A leucine on one of the target's helices lies in the middle of this binding site, with side chains from both antibody chains gathered around it. The target is an XRE family transcriptional regulator from Bacteroidota, possibly just one domain of it, and the binder is an antibody Fv. Every structure and every judgment of binding here comes from computational prediction, not experiment.

Target sequence: MLTEIEKFVIGEVKKLRTERNMSQADLALSIGVSIGFIGKVESLRYNSKYNLNHINNIAKTLNISPKDLLPKEHL

Starting design: VH: QVQLVQSGAEVKKPGASVKVSCKASGFTISSVQVHWVRQAPGQRLEWMGWIFPVNDNTIYDAKFQGRVTITRDTSASTAYMELSSLRSEDTAVYYCARLKLGRVAFDVWGQGTLVTVSS VL: DIVMTQSPDSLAVSLGERATINCKSSQSLLDSEDGKYALAWYQQKPGQPPKLLIYWASTRASGVPDRFSGSGSGTDFTLTISSLQAEDVAVYYCKQSYDGFTFGGGTKVEIK

Predicted starting complex, target first:
Amino acid sequence: MLTEIEKFVIGEVKKLRTERNMSQADLALSIGVSIGFIGKVESLRYNSKYNLNHINNIAKTLNISPKDLLPKEHL
Amino acid sequence: QVQLVQSGAEVKKPGASVKVSCKASGFTISSVQVHWVRQAPGQRLEWMGWIFPVNDNTIYDAKFQGRVTITRDTSASTAYMELSSLRSEDTAVYYCARLKLGRVAFDVWGQGTLVTVSS
Amino acid sequence: DIVMTQSPDSLAVSLGERATINCKSSQSLLDSEDGKYALAWYQQKPGQPPKLLIYWASTRASGVPDRFSGSGSGTDFTLTISSLQAEDVAVYYCKQSYDGFTFGGGTKVEIK
């Protein structure tokens, strides 16, 4: 069962990758995970989510701070 | 003109290391993924690892983890692959290749560098 | 780990005839977002690096002649050379990029 903060992070990643015209495949290859993994995470229908190492690699890929993927306030 | 130009052939003894360079021209090396792929005589192409375009993050195939180091020098527009603890089965042609995101494929390849490991 | 199996290992085809090369993956290569398959075909001539022919299973790379086409879905993929030319003598490799990168064993195409 995905928590609210996990959903928030997934949503921010999707928004930012889409703004940069990056497909799920592009993101997957950029952070070294399978294309299927990104698809499951973004579907919100599985208990698949980003771990801290994923978040760090995504931030590097998007050229942002990892904190930019988190809410400003607790949820 | 887009190209990747690699350093020349190397002959090494078992236990040594080799460092192959891959110089990009016609594009910015920091804006693309550079991957390394090798091919032993008569065998299939084998992916080794890559370096992430805007930072030093790397991912290596499990077969090479601990022996391969991929680096870059953006001021020289050059990527490097170093393979340590060489064995005879590491004799191969080593290629660098650019991954084209959107296509999910290697669209530009270096000419290859033959590394021969013999006693 | 995704295993890529090519068949045949080699084939001889008369000039102007059709060459068909098969590639099978151990699991689906489907990218569900785009409905495309993360499979590419490369041509490698002796002493040369591989050259990209086809990406996303069926999309021809720029500058690749129309006689080259890719097809297939799921786990079964085909590269077709509709009318073999002398310059098409090479080894052909499929490659998956769904999870990591894995090349097939190659198919050597020769003139009969």
């Amino acid at each position: 069962m995905l928590t609210e903060i996990e959903k928030f992070v997934i949503g921010e990643v999707k928004k930012l990758r889409t703004e940069r015209n990056m497909s799920q495949a592009d993101l997957a290859l950029s952070i070294g995970v399978s294309i299927g993994f990104i698809g499951k995470v973004e579907s919100l229908r599985y208990n698949s989510k980003y771990n801290l190492n994923h978040i760090n690699n995504i931030a590097k890929t998007l050229n942002i701070s990892p904190k930019d993927l988190l809410p400003k306030e607790h949820l | 003109q887009v190209q990747l130009v690699q350093s020349g052939a190397e002959v090494k003894k078992p236990g040594a290391s080799v460092k192959v360079s891959c110089k990009a021209s016609g594009f910015t090396i920091s804006s693309v993924q550079v991957h390394w792929v090798r091919q032993a005589p008569g065998q299939r192409l084998e992916w080794m690892g890559w370096i992430f375009p805007v930072n030093d993050n790397t991912i290596y195939d499990a077969k090479f983890q601990g022996r391969v180091t991929i680096t870059r020098d953006t001021s020289a527009s050059t990527a490097y692959m170093e393979l340590s603890s060489l064995r005879s089965e590491d004799t191969a042609v080593y290629y660098c290749a650019r991954l084209k995101l959107g296509r999910v494929a290697f669209d530009v390849w270096g000419q290859g560098t033959l590394v021969t490991v013999s006693s | 780990d995704i295993v890529m199996t090519q068949s045949p290992d080699s084939l001889a085809v008369s000039l102007g005839e059709r060459a068909t090369i098969n590639c099978k993956s151990s699991q689906s290569l489907l990218d569900s977002e785009d409905g495309k398959y993360a499979l590419a075909w490369y041509q490698q001539k002796p002493g040369q690096p591989p050259k990209l022919l086809i990406y996303w299973a069926s999309t021809r790379a720029s500058g690749v002649p129309d006689r080259f086409s890719g097809s297939g879905s799921g786990t079964d993929f085909t590269l077709t050379i509709s009318s073999l030319q002398a310059e098409d003598v090479a080894v052909y490799y499929c490659k998956q990029s769904y999870d990591g990168f894995t090349f097939g064993g190659g198919t050597k195409v020769e003139i009969k």

HC and LC mark heavy and light chain residues, numbered sequentially along each chain rather than by an antibody scheme. The leucine is target L29. Each mutant is built on and compared with the current lead, initially the starting design.

## HC L101R and LC D31L

HC L101, in CDR-H3, rests against target D26, and LC D31, in CDR-L1, against target I35. Do HC L101R and LC D31L make better partners for that acid and that hydrocarbon?

Predicted binding is much weaker. The arginine lies against target L29 instead of pairing with D26, while the leucine still meets I35. Hydrogen bonds from HC G102 and LC E33 disappear, as does HC N55's contact with target K60, suggesting a wider disturbance.

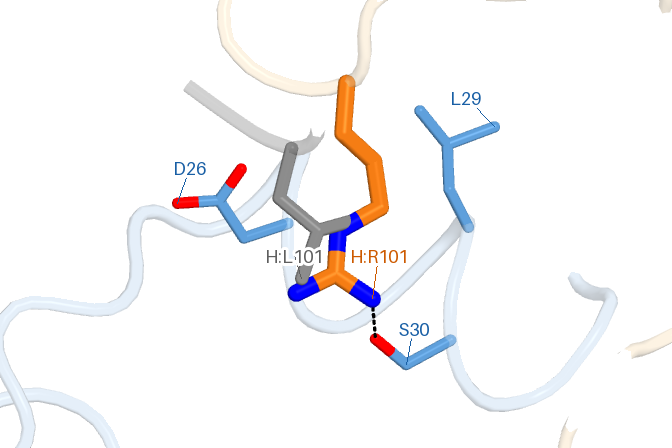
HC L101R near target D26, L29 and S30, with the old side chain gray, the new one orange and target residues blue. Here and below, any dashes link polar atoms that lie close in one sampled model; a bond that most other predictions lack is treated as absent in the text.

## LC D34L and Y98F

LC D34 grazes target S23. LC Y98, in CDR-L3, covers target I35 and G36, bonding backbone to backbone with I35 and also hydrogen bonding to the G36 backbone. What follows from LC D34L with Y98F?

This mutant is predicted to bind better and becomes the current lead. LC F98 keeps the packing and the I35 bond but not the G36 bond, which seems dispensable. LC L34 finds no lasting partner, and HC L99 draws away from target L29. These contacts do not explain the gain.

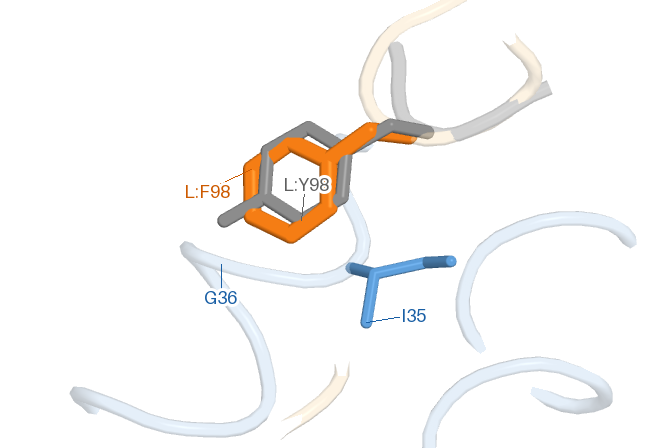
LC Y98F beside target I35 and G36.

## LC E33S and F98S

LC E33 forms a salt bridge with target R17, and both touches Q24 and hydrogen bonds to its backbone, though it sits near the like charge of E42. LC F98 covers target I35 and G36. Can serines serve, through LC E33S and F98S?

The predicted effect is strongly negative. The binder shifts, leaving LC S33 against target T18 and LC S98 hardly reaching I35 and G36. Losing the salt bridge and ring together probably loosens the light chain's hold.

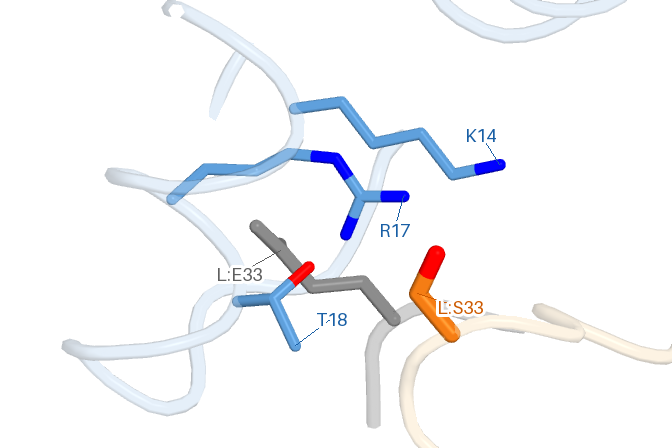
An overlay showing LC E33S with target K14, R17 and T18.

## LC A38G and F98L

LC A38 only brushes target I35, while LC F98 lies against I35 and G36. What if both shrink, with LC A38G and F98L?

The pair is predicted to be very damaging. No reliable binding geometry emerges, so new contacts cannot be read. Leucine may cover this patch less well than a flat ring, and glycine may loosen CDR-L1.

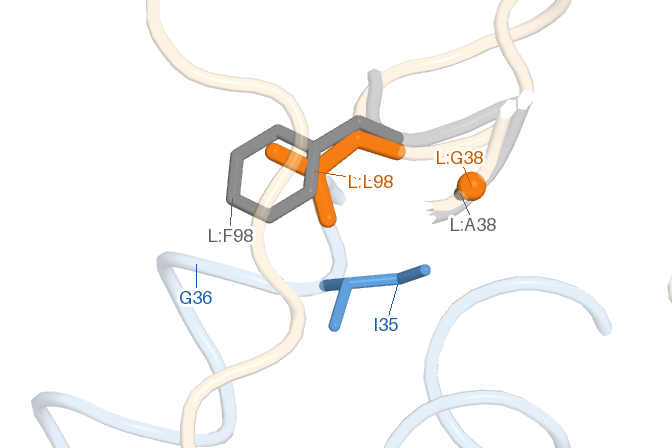
An overlay showing LC F98L and A38G with target I35 and G36.

## LC F98L and D99N

Next to LC F98 and its contacts with target I35 and G36, LC D99 leans on target S34. How does LC F98L fare alongside D99N?

Predicted binding is far weaker, and the binder's placement is uncertain. Suspicion falls on the leucine again, although the lost charge could also matter.

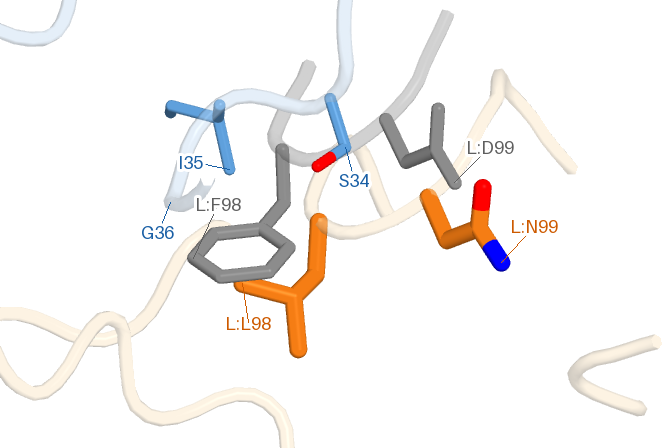
LC F98L and D99N near target S34, I35 and G36.

## LC F98R and D99Y

These same neighbors span target S34 through G36. Does that stretch welcome the bulk of LC F98R and D99Y?

The mutations are predicted to destabilize the complex severely, leaving no dependable model of it. Arginine brings charge to a largely nonpolar patch, and tyrosine may crowd S34.

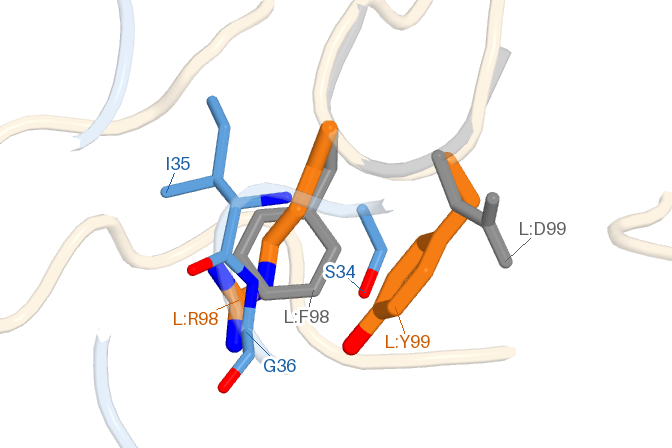
An overlay showing LC F98R and D99Y with target S34, I35 and G36.

## HC W50L and LC F98W

HC W50, in CDR-H2, presses against target S30, and LC F98 against I35 and G36. What happens when HC W50L removes one tryptophan and LC F98W adds another?

The mutant is predicted to bind much worse. LC W98 preserves the old contacts and adds target S34, but HC L50 has no consistent partner. The missing heavy chain ring is thus a plausible cause, though not an isolated one.

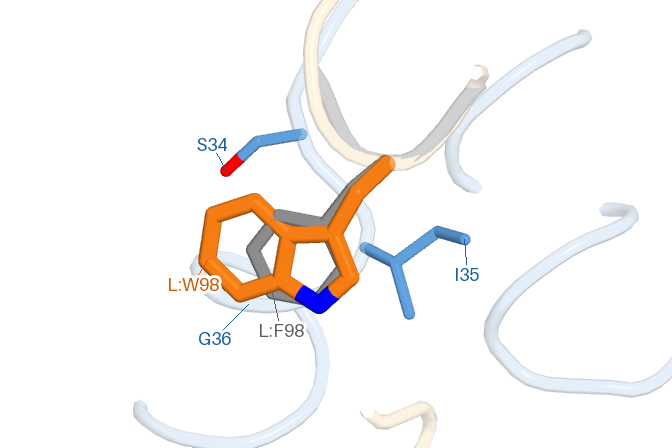
LC F98W beside target S34, I35 and G36.

## HC L101D and LC D31S

HC L101 contacts target D26, and LC D31 contacts target I35. Where do HC L101D and LC D31S take the design?

The predicted effect is heavily negative, with no well-defined arrangement of the partners. An aspartate facing D26 would be repelled, and serine may offer I35 too little surface.

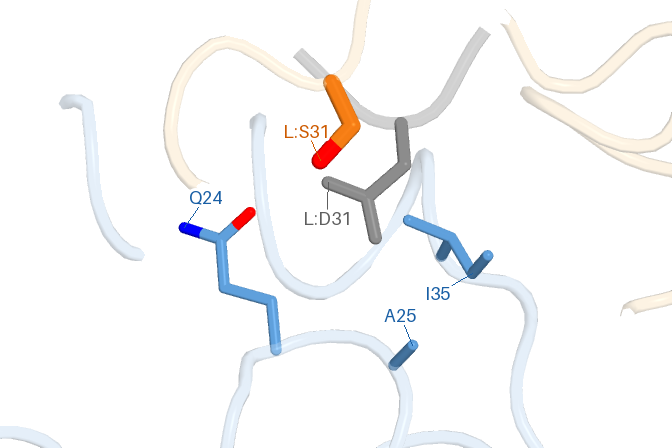
LC D31S near target Q24, A25 and I35.

## HC N55W and LC E33L

In the current lead, HC N55 touches target K60 and hydrogen bonds to its backbone, while LC E33 engages target R17 and Q24. Can nonpolar surface from HC N55W and LC E33L replace these interactions?

Predicted binding is drastically weaker, and the docking is unresolved. Leucine cannot form the salt bridge, and tryptophan is unlikely to reproduce asparagine's hydrogen bond.

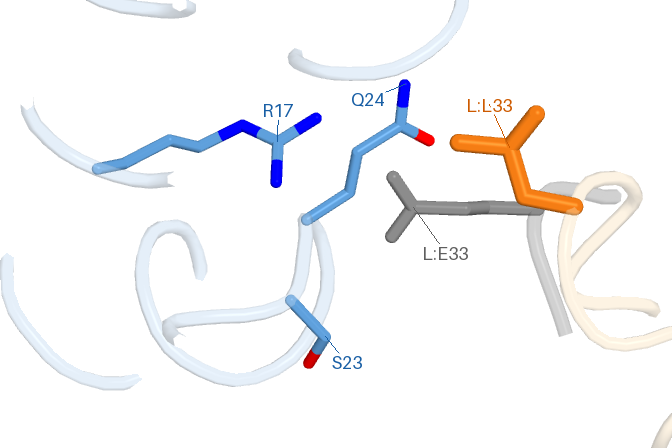
An overlay showing LC E33L with target R17, S23 and Q24.

## HC G102E and LC F101Y

HC G102 hydrogen bonds through its backbone to target D26, and LC F101 sits against target L29. Is there room for HC G102E and LC F101Y?

Together they are predicted to be highly damaging, and the model finds no trustworthy fit. Glutamate would add bulk and like charge near D26, while tyrosine's hydroxyl may lack a partner near L29.

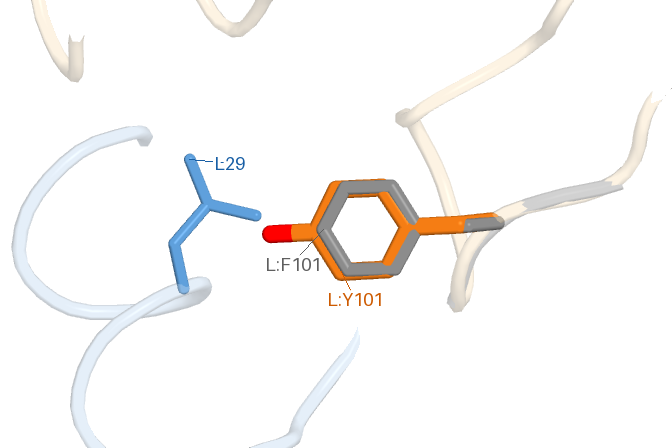
An overlay showing LC F101Y with target L29.

## LC F98L and F101E

LC F98 meets target I35 and G36, and LC F101 meets target L29. What comes of exchanging both rings, through LC F98L and F101E?

This mutant is predicted to bind far worse, with its position left in doubt. Besides the loss of aromatic surface, burying a carboxylate against L29 would probably be costly.

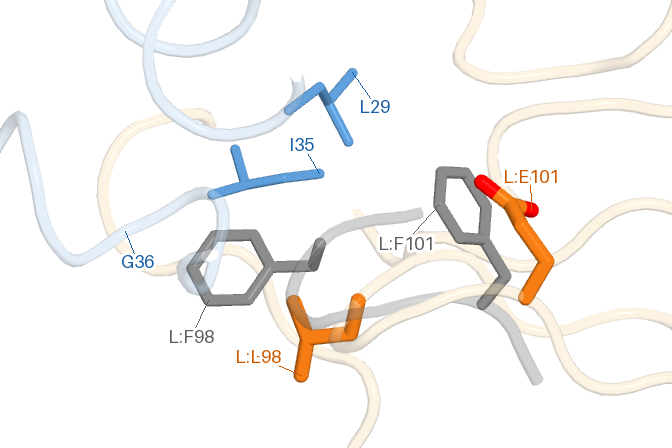
LC F98L and F101E near target L29, I35 and G36.

## HC L101R and LC F101N

HC L101 lies against target D26, and LC F101 against target L29. How does HC L101R behave in the company of LC F101N?

The predicted effect is negative. This time the arginine forms a salt bridge with target D26, touches M22 and hydrogen bonds to the backbones of R20 and N21. LC N101, however, makes no stable contact. The new polar bonds apparently fail to repay the lost nonpolar packing.

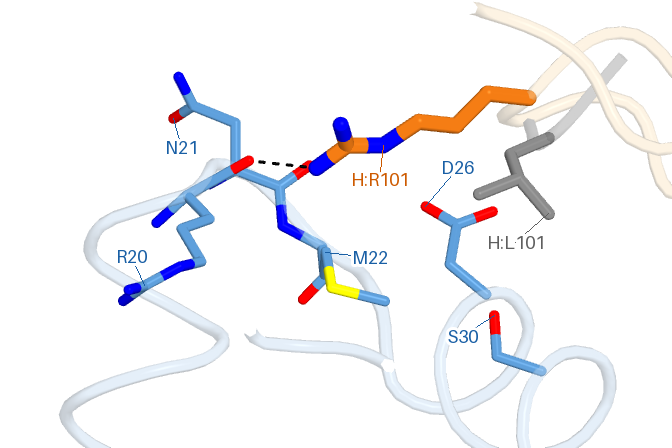
HC L101R among target R20, N21, M22, D26 and S30.

## HC Q33D and LC D99N

HC Q33, in CDR-H1, skims target L29 and S30 in the current lead, and LC D99 contacts target S34. Does moving a negative charge between chains, by HC Q33D and LC D99N, matter?

The change is predicted to destabilize the complex greatly, and no convincing bound structure results. Aspartate is shorter than glutamine and may be poorly solvated so near L29.

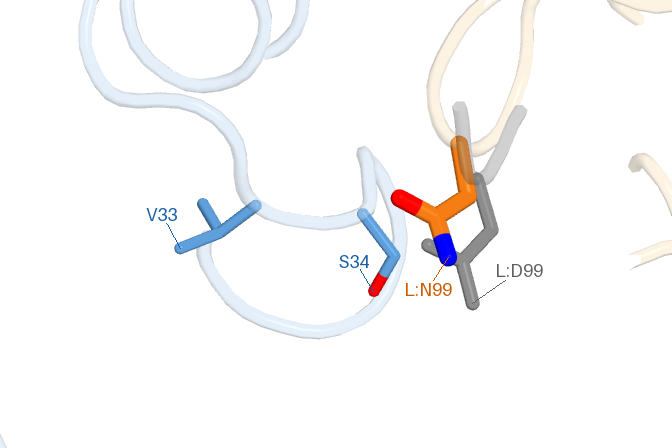
LC D99N beside target V33 and S34.

## HC I59L and L101Y

HC I59 nestles against target I31 and G32, and HC L101 against target D26. What do an isomer and a ring bring, in HC I59L and L101Y?

Predicted binding is much weaker. HC Y101 still meets D26, but HC L59 only skirts target L29, S30 and G32. The HC G102 hydrogen bond and LC W56's contact with target A25 both vanish, so the new shapes probably seat the binder less snugly.

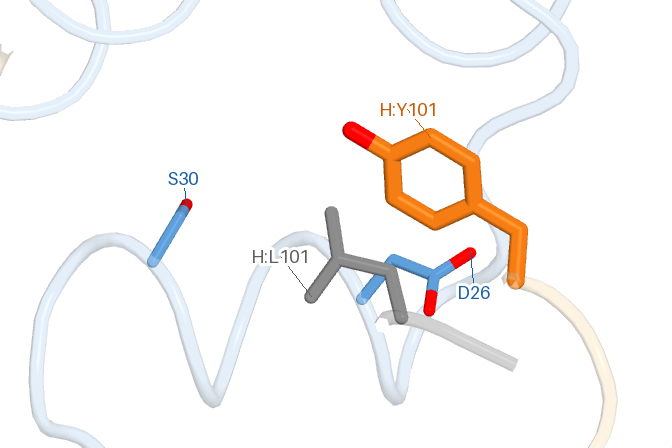
HC L101Y near target D26 and S30.

## LC D31N and E33D

LC D31 touches target I35, and LC E33 reaches target R17 and Q24. How does CDR-L1 respond to the conservative pair LC D31N and E33D?

The predicted effect is sharply negative, and the binding mode is unclear. Aspartate keeps glutamate's charge but may be too short to engage both R17 and Q24. Neutralizing LC D31 could contribute too.

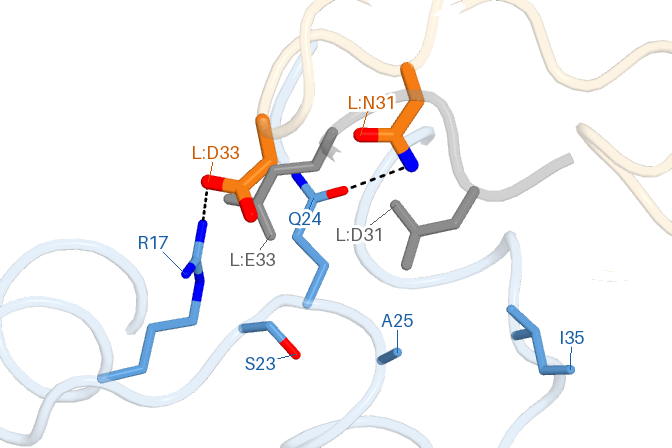
LC E33D and D31N with target R17, S23, Q24, A25 and I35.

## HC L101I and LC F98V

HC L101 contacts target D26, while LC F98 covers target I35 and G36. With HC L101I and LC F98V, is staying hydrophobic enough?

The mutant is predicted to bind much worse and has no credible placement. Both replacements branch next to the backbone, which may constrain the loops, and valine has far less reach than phenylalanine.

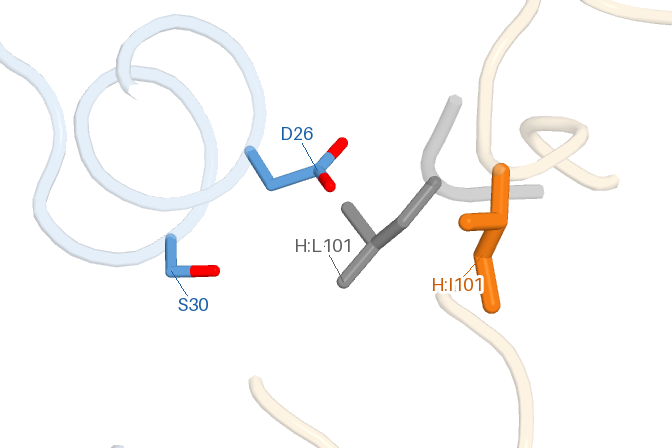
An overlay showing HC L101I with target D26 and S30.

## HC L101V and LC D99N

HC L101 abuts target D26, and LC D99 abuts target S34. What is the effect of HC L101V with LC D99N?

They are predicted to be seriously damaging. LC N99 keeps its S34 contact, but HC V101 scarcely reaches D26, and LC W56 loses target A25. The shorter valine may be responsible, though every mutant carrying LC D99N has fared poorly.

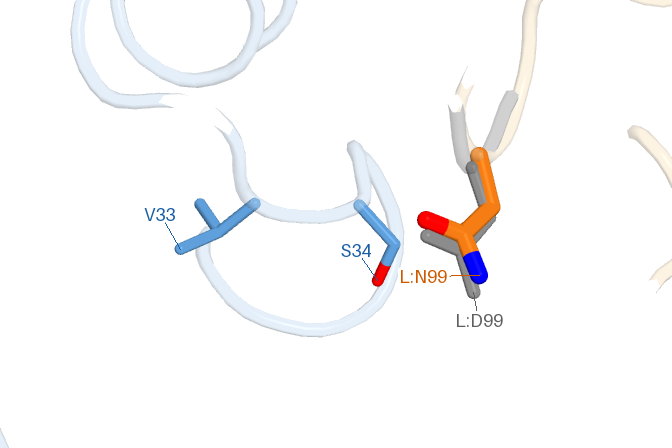
LC D99N alongside target V33 and S34.

## HC N57L and L99F

In the current lead, HC N57 hydrogen bonds to the backbone of target S30, and HC L99 is only loosely in touch with target L29. What do HC N57L and L99F change?

Predicted binding is much stronger, and this mutant becomes the current lead. HC F99 settles against L29, and HC L57 against target I31 and N57. HC N55 now hydrogen bonds to the S30 backbone and to target T61. HC L101 moves from target D26 to L29, while the HC G102 bond and HC W50's contact with S30 are lost. Fuller nonpolar packing probably outweighs those losses, but neither mutation can be credited alone.

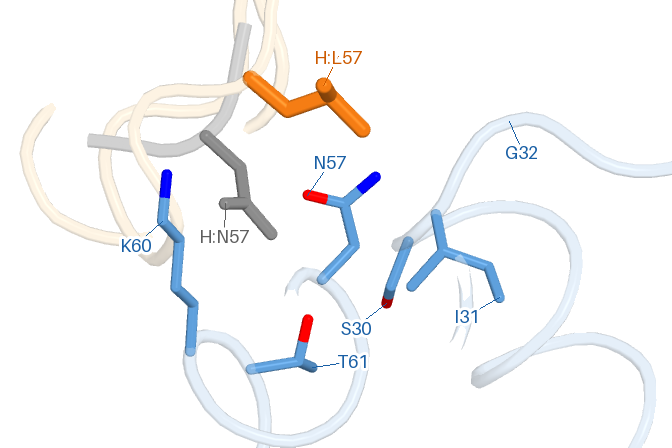
HC N57L among target S30, I31, G32, N57, K60 and T61.

## The complex as a whole

The best design overall carries HC N57L and L99F with LC D34L and Y98F. It is predicted to bind far better than the starting design, with a confidently modelled interface.

Final design: VH: QVQLVQSGAEVKKPGASVKVSCKASGFTISSVQVHWVRQAPGQRLEWMGWIFPVNDLTIYDAKFQGRVTITRDTSASTAYMELSSLRSEDTAVYYCARFKLGRVAFDVWGQGTLVTVSS VL: DIVMTQSPDSLAVSLGERATINCKSSQSLLDSELGKYALAWYQQKPGQPPKLLIYWASTRASGVPDRFSGSGSGTDFTLTISSLQAEDVAVYYCKQSFDGFTFGGGTKVEIK

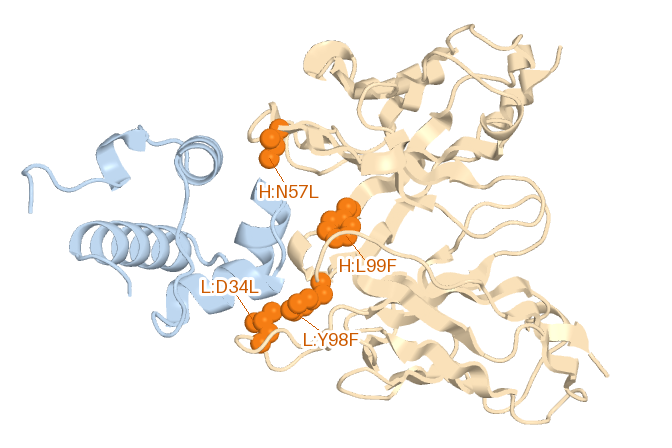
The whole final complex, with the target pale blue, the binder pale orange and side chains that differ from the start as orange spheres.

What does this target want? Because mutations came in pairs, individual preferences remain inferences. The predictions favor a nonpolar enclosure for target L29, built from HC F99, L101 and V104 and LC F101, with HC Q33 hydrogen bonding to its backbone. Along target S30 to G32, they favor aromatic rings at HC 50 and 52 and leucine at HC 57, with HC N55 supplying hydrogen bonds to S30 and T61.

On the light chain, the predictions favor a flat ring at LC 98, preferably phenylalanine, covering target I35 and G36 while its backbone bonds to I35. They also favor glutamate at LC 33, long enough to reach target R17 and Q24, and keeping the aspartates at LC 31 and 99. LC L34 touches target S23 in the final model, but its contribution is uncertain.

The changes to avoid, by these predictions, are small, aliphatic or charged replacements at LC 98, polar groups against target L29, and acids facing target D26. No replacement tried for HC L101 appears in an improved design, even when it forms a salt bridge.